Student: The target is the dimerisation/phosphoacceptor domain-containing histidine kinase protein from an unclassified Acidobacteriota bacterium: MKPSKQIVKNTLAEERSEQPEDPVRQLCHEISGPLTSILVHCDLLLENASAPDARQRLVAIQGEALRISRSLRAASQN

The starting binder is a nanobody: QVQLVESGGGLVQAGGSLRLSCAASGNIYNVLNMGWYRQTPGSQRELVATIPSDEDDPAGNTNYVDSVKGRFTISGDNAKNTVYLQMSSLKPEDTAVYYCNLLIDLPGEGTYEVYWGQGTQVTVSS

Structure prediction before any mutation:
Amino acid sequence: MKPSKQIVKNTLAEERSEQPEDPVRQLCHEISGPLTSILVHCDLLLENASAPDARQRLVAIQGEALRISRSLRAASQN
Amino acid sequence: QVQLVESGGGLVQAGGSLRLSCAASGNIYNVLNMGWYRQTPGSQRELVATIPSDEDDPAGNTNYVDSVKGRFTISGDNAKNTVYLQMSSLKPEDTAVYYCNLLIDLPGEGTYEVYWGQGTQVTVSS
């Protein structure tokens, strides 16, 4: 499953299929931003991290955050 | 290989508005998110706003840091691989270099990549 969808969503007349926001979808949205920030900060820290223990911990944090990010995307049913 | 080019920064008076653009080019697929971050000298690069790759509506899956909610709006144009940040009611504390980024998922490698633009300076005078 390689290519992401690049189809422009029509957000005006059809209003995302959830006129009232589904609570689960809303929660996934609220978590997605902070989780993305974690992934970005891990990447930035790894660019400059030299201590092997710190690098190992950052890589482990990256892996878990990425796993969660993939699960959130699947759960939001987008 | 992905390249991001930010534009639209500059000097603006407090209370003013500015629109930033970030155009992505290259081999763009499996995008997890695009977003805007900002950094002042001596500080860490901080989240401003993010939008998932399938969203071009700021009311959808967008996320904002609390300090910019109601003032900044992120949006996208997937046909142009471009993300925008509309900034309104600007304050001196919004002064920073603004960076666009893009996260690409690499599922075959169990990892991801982050691409950054060069940054665009926004200066808000009081």
């Amino acid at each position: 499953m390689k290519p992401s969808k690049q189809i422009v969503k029509n957000t005006l007349a059809e209003e995302r299929s959830e006129q009232p926001e589904d609570p689960v979808r809303q929660l996934c949205h609220e978590i997605s931003g902070p989780l993305t920030s974690i992934l970005v900060h891990c990447d930035l820290l790894l660019e400059n991290a030299s201590a092997p223990d710190a690098r190992q911990r950052l890589v482990a944090i990256q892996g878990e955050a990425l796993r969660i990010s993939r699960s959130l995307r699947a759960a939001s049913q987008n | 290989q992905v390249q991001l080019v930010e534009s639209g920064g500059g000097l603006v008076q407090a209370g003013g508005s500015l629109r930033l653009s970030c155009a992505a080019s290259g081999n763009i697929y499996n995008v997890l998110n695009m977003g805007w971050y900002r950094q002042t000298p001596g500080s860490q690069r901080e989240l401003v706003a993010t939008i998932p790759s399938d969203e071009d509506d700021p009311a959808g899956n967008t996320n904002y840091v609390d300090s910019v909610k109601g003032r900044f709006t992120i949006s996208g144009d997937n046909a142009k691989n471009t993300v925008y940040l509309q900034m309104s009611s600007l304050k001196p504390e919004d002064t920073a270099v603004y960076y666009c980024n893009l996260l690409i998922d690499l599922p075959g490698e169990g990892t991801y990549e982050v691409y950054w633009g060069q940054g665009t300076q926004v200066t808000v005078s009081s």

Numbering is sequential along each chain, rather than by an antibody scheme. Where do they meet?

Tutor: Mainly on the target's helices, where Thr36, Leu39, Val40, Leu44 and Leu66 offer nonpolar surface and Arg70 and Arg73 offer positive charge. Every structure and binding outcome here is computed, not measured.

Student: What does changing the binder's tyrosine 29 to arginine in CDR1, with tyrosine 112 to phenylalanine in CDR3, do to the complex's strength?

Tutor: Nothing notable is predicted, so the start remains the incumbent, our best design so far. Tyr29 only grazes the target, but Tyr112 lies against target Leu39, Gln62 and Leu66, hydrogen-bonding to Gln62 and the Leu39 backbone. Phenylalanine keeps the ring without the hydroxyl, though this design's placement is too uncertain to read contacts.

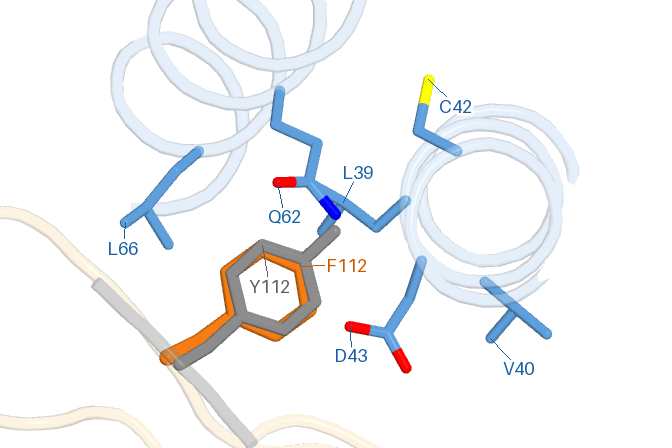
Tyrosine 112 to phenylalanine near target Leu39, Gln62 and Leu66, with the old side chain gray, the new one orange and target residues blue. Throughout, dashed lines are the polar contacts of just the one model drawn; some don't hold up in repeat predictions, and the text doesn't count them.

Student: Do asparagine 101 to serine, leucine 103 to methionine and tyrosine 112 to threonine, all in CDR3, damage the interface?

Tutor: Yes, predicted binding suffers. Asn101 only brushes target Val40, while Leu103 covers Thr36, Leu39 and Val40. No reliable pose emerges. Threonine may be too short to replace the tyrosine ring, but any of the changes could contribute.

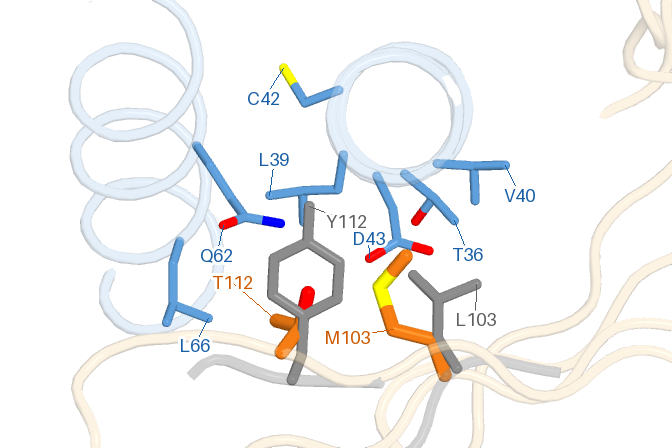
Tyrosine 112 to threonine and leucine 103 to methionine, near target Thr36, Leu39, Val40 and Leu66.

Student: How does tyrosine 112 to asparagine alone change affinity?

Tutor: It lowers predicted affinity, again without a dependable pose. Asparagine can hydrogen-bond, but probably lacks the reach and broad surface to cover target Leu39 and Leu66.

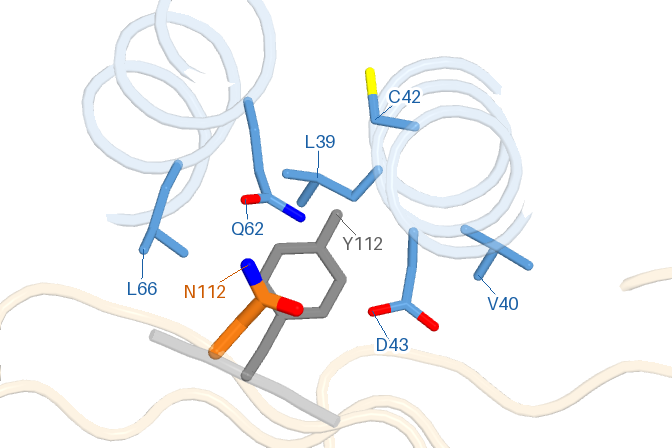
Tyrosine 112 to asparagine, near target Leu39, Gln62 and Leu66.

Student: Where does tyrosine 29 to tryptophan, with tyrosine 112 to threonine, stand against the incumbent?

Tutor: Behind it in predicted binding, with the placement unresolved. Tyr29 barely reaches target Lys2 and Ser4, so I suspect position 112: each design with a small polar residue there has fallen back.

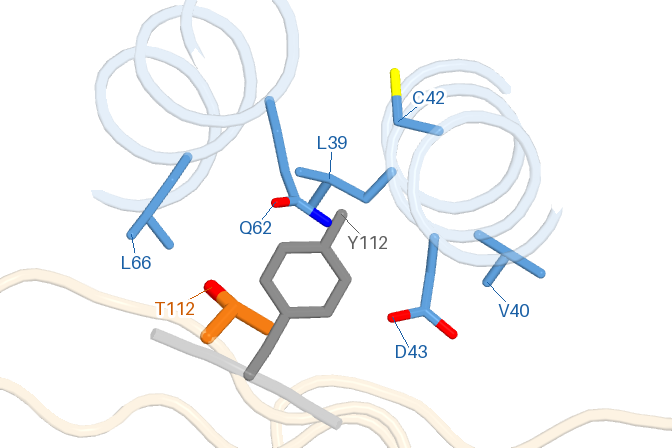
Tyrosine 112 to threonine, near target Leu39, Gln62 and Leu66.

Student: Is asparagine 33 to isoleucine, in CDR1, a stronger or weaker binder?

Tutor: Neither; it is predicted to be about on par. Asn33 rests on target Thr36 and hydrogen-bonds to it. Isoleucine's side chain cannot make that bond, hinting that it is dispensable, though the new pose is uncertain.

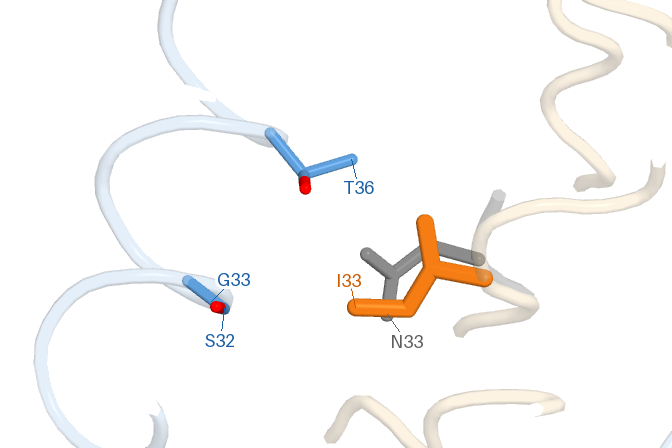
Asparagine 33 to isoleucine, near target Ser32, Gly33 and Thr36.

Student: What do glutamate 55 to leucine and aspartate 56 to serine, in CDR2, do to the complex?

Tutor: Nothing notable, by prediction. The acids only skim the target around Lys9, and their replacements find no lasting contact. The binder shifts, and its Thr111 backbone gains a hydrogen bond to target Arg70. Those charges seem to contribute little here.

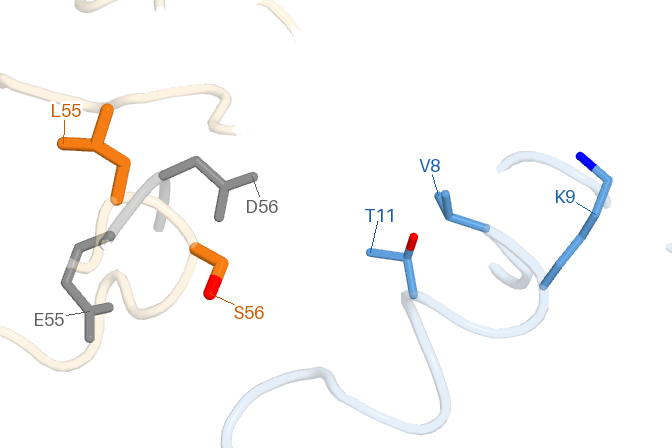
Aspartate 56 to serine and glutamate 55 to leucine, near target Val8, Lys9 and Thr11.

Student: Does asparagine 101 to alanine damage the interface?

Tutor: No, binding is expected to hold. The faint contact with target Val40 disappears and the pose moves, suggesting that this side chain carries little load.

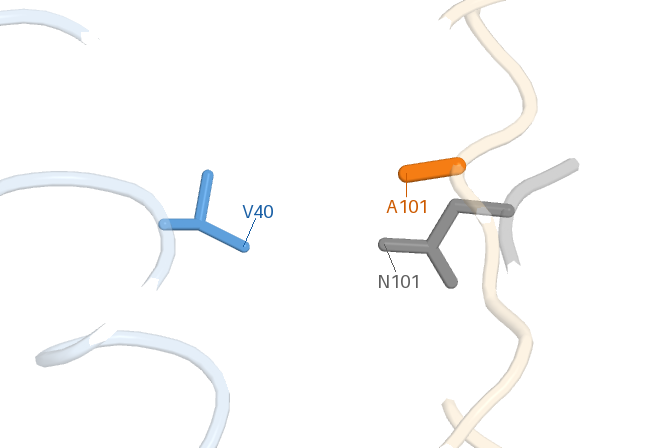
Asparagine 101 to alanine, near target Val40.

Student: How do asparagine 33 to glutamine, glutamate 55 to glutamine and, in CDR3, glycine 110 to tryptophan change affinity?

Tutor: They leave predicted affinity about unchanged. Gln33 still meets target Thr36 but hydrogen-bonds to the Gly33 backbone instead. Gln55 has no stable partner, and Trp110, despite its bulk, only grazes Leu66 and Arg70, as glycine does. The binder's Leu106 and Thr111 gain backbone bonds to Arg70, while its Asn63 stops resting on Gly33.

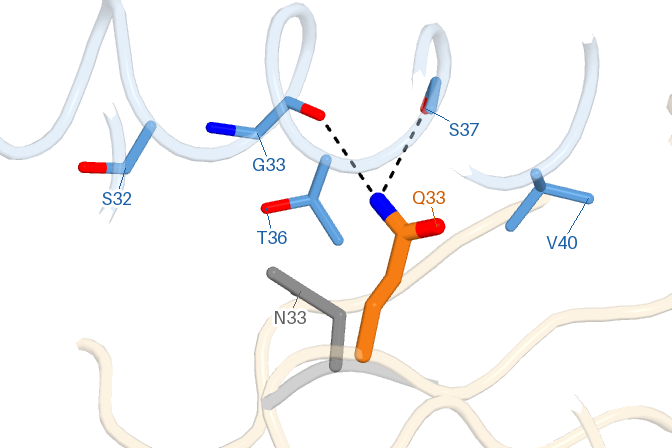
Asparagine 33 to glutamine, near target Gly33 and Thr36.

Student: Where does tyrosine 29 to phenylalanine, with aspartate 54 to serine in CDR2, stand?

Tutor: Level with the incumbent in the predictions. Faint contacts give way to Phe29 against target Met1 and Ser54 against Val8, and the Thr111 bond to Arg70 appears again. Touching the target's N-terminal stretch seems to earn little.

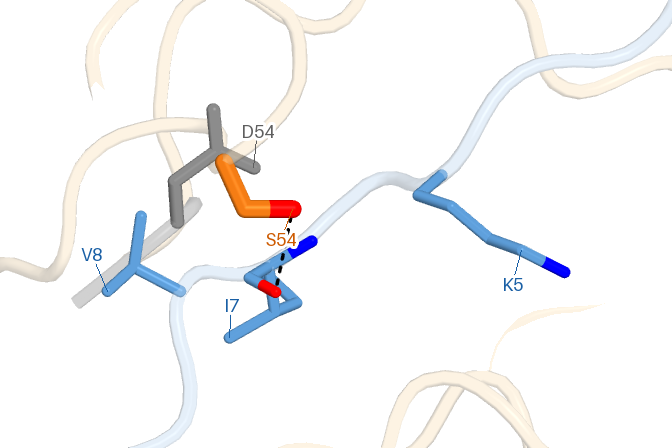
Aspartate 54 to serine, near target Lys5, Ile7 and Val8.

Student: Is aspartate 54 to leucine stronger or weaker?

Tutor: Neither, as modelled. Aspartate hardly touches target Lys9; after a shift in pose, leucine lies against Arg73. Arginine's stalk can accept a nonpolar neighbor, but no advantage shows.

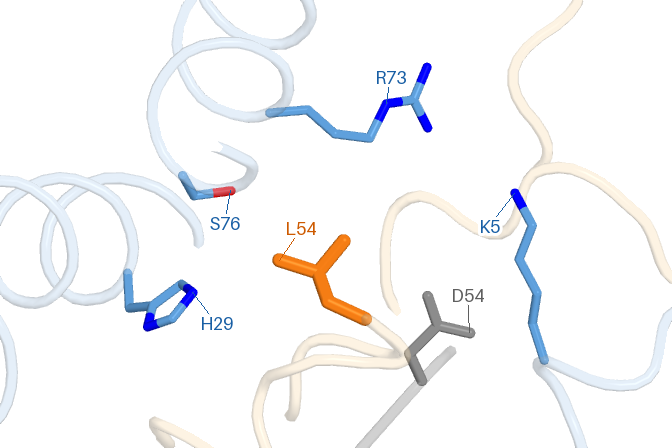
Aspartate 54 to leucine, near target His29, Arg73 and Ser76.

Student: What does aspartate 57 to asparagine, also in CDR2, do to the complex?

Tutor: Nothing notable is expected. The charge goes, as does the contact with target Thr11, so neither seems important.

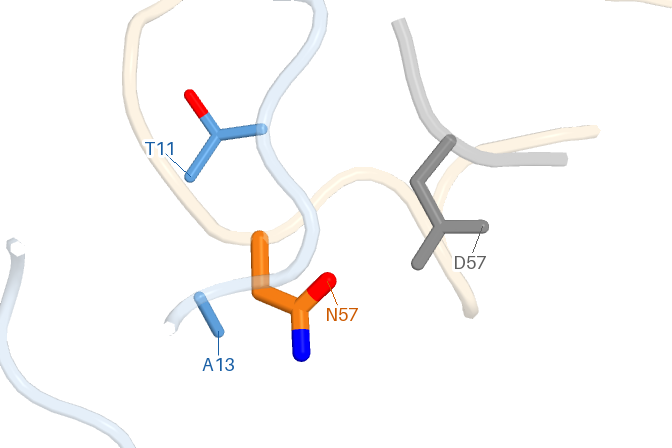
Aspartate 57 to asparagine near target Thr11 and Ala13, with the old binder laid onto the new pose.

Student: Does asparagine 33 to alanine damage the interface?

Tutor: No, it benefits predicted binding, and this becomes the incumbent. Ala33 gives up the hydrogen bond to target Thr36 but still sits against it. Since isoleucine, and glutamine among other changes, bring no gain, I infer that smallness helps the surfaces fit. Thr111 bonds to Arg70 too, but it also does so in designs that stay level.

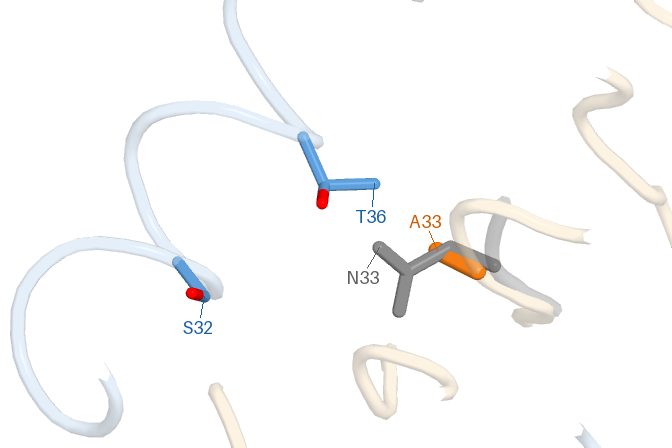
Asparagine 33 to alanine, near target Ser32 and Thr36.

Student: Building on Ala33, how do leucine 103 to valine and leucine 106 to tyrosine, in CDR3, change affinity?

Tutor: They raise predicted affinity, and both carry forward. Leu103 lies on target Leu39 and Val40, whereas the shorter valine meets Thr36, and the binder's Val114 now reaches Val40. Position 106 loses its backbone bond to Arg70, which tyrosine merely brushes. Better nonpolar fit may explain the gain, but neither change can be credited alone.

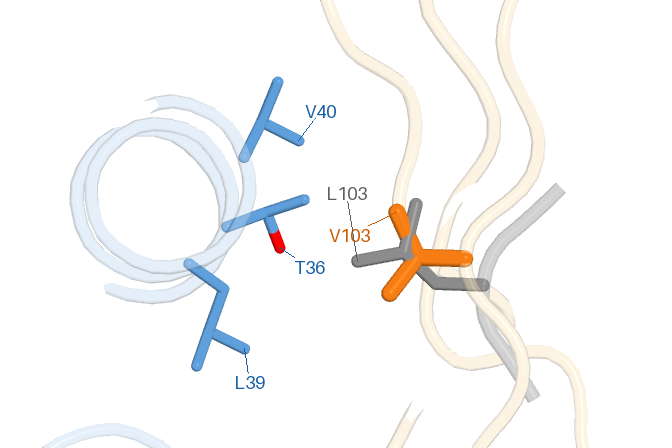
Leucine 103 to valine, near target Thr36, Leu39 and Val40.

Student: Where does leucine 32 to isoleucine, in CDR1, stand against that design?

Tutor: Ahead in predicted binding, so it takes over. Both side chains lean on target Arg73, and the pose shifts. Isoleucine branches nearer the backbone, which might reseat the loop, but the contacts don't explain the gain.

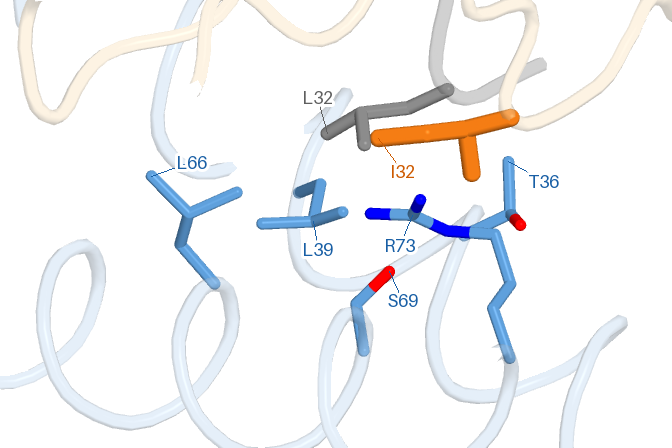
Leucine 32 to isoleucine, near target Leu39, Leu66 and Arg73.

Student: With tyrosine 29 to arginine, plus isoleucine 104 to leucine and glycine 110 to aspartate in CDR3, is the binder stronger or weaker?

Tutor: Stronger, by prediction, and all three join the incumbent. Positions 29 and 104 have no persistent target contact before or after. Where Gly110 only skims target Leu66 and Arg70, aspartate forms a salt bridge with Arg70. The pose also moves, and the binder's Ile32 gains contact with Leu39. Charge pairing is a plausible cause, though it isn't isolated.

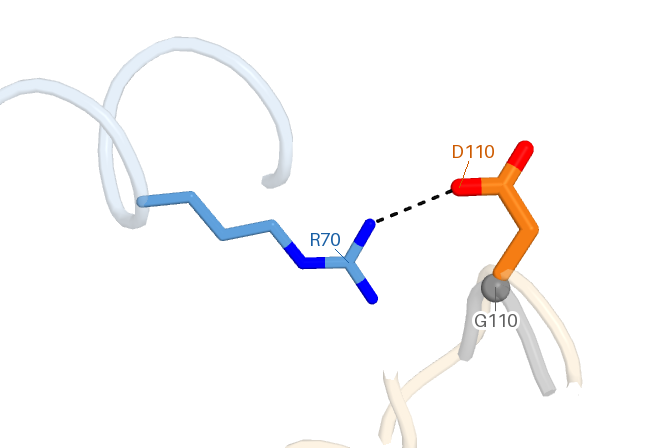
Glycine 110 to aspartate, near target Arg70.

Student: What do threonine 50 to glutamine and glutamate 55 to asparagine in CDR2, with tyrosine 112 to histidine, do to the complex?

Tutor: They weaken it greatly in the predictions, so the incumbent stays. His112 retains the contacts with target Leu39, Gln62 and Leu66, including the Gln62 hydrogen bond, but loses the bond to the Leu39 backbone. Position 50 goes from resting on Gly33 to bonding with its backbone and touching Thr36. Position 55 leaves His29 and barely reaches Gln77.

The pose shifts and the binder's Ile32 loses Leu39. New contacts, including a salt bridge from binder Asp56 to target Arg25, don't compensate. The smaller, more polar ring may hurt, but so may the CDR2 changes.

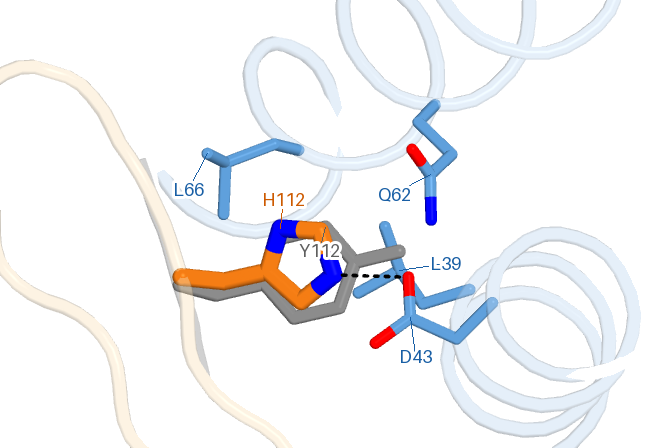
Tyrosine 112 to histidine near target Leu39, Gln62 and Leu66, with the old binder laid onto the new pose.

Student: Which design is best overall?

Tutor: The one carrying Arg29, Ile32, Ala33, Val103, Leu104, Tyr106 and Asp110: QVQLVESGGGLVQAGGSLRLSCAASGNIRNVIAMGWYRQTPGSQRELVATIPSDEDDPAGNTNYVDSVKGRFTISGDNAKNTVYLQMSSLKPEDTAVYYCNLVLDYPGEDTYEVYWGQGTQVTVSS

It is predicted to bind far better than the start, with moderate confidence in its interface.

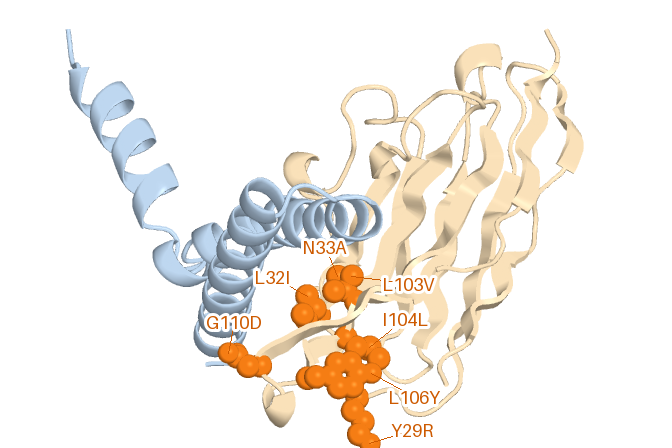
The final complex, with the target pale blue, the binder pale orange and side chains that differ from the start as orange spheres.

Student: So what does this target want from a binder?

Tutor: The predictions favor nonpolar cover for its helical face, with acids beside its arginines. Keep a large aromatic at binder position 112, against target Leu39, Gln62 and Leu66; tyrosine adds hydrogen bonds, though phenylalanine may be tolerated. Small Ala33 suits target Thr36, Ile32 meets Leu39, and Val103 belongs to a favored pair with Tyr106. The binder's Tyr37, Val114 and Trp116 cover Val40, with Trp116 reaching Leu44, although none is varied here. Binder Asp105 pairs with target Arg70 and Arg73, and Asp110 with Arg70.

Avoid small polar residues at 112, and the combination of His112, Gln50 and Asn55. Expect little from extra bulk at 33 or 110, or from contacts with the target's N-terminal stretch.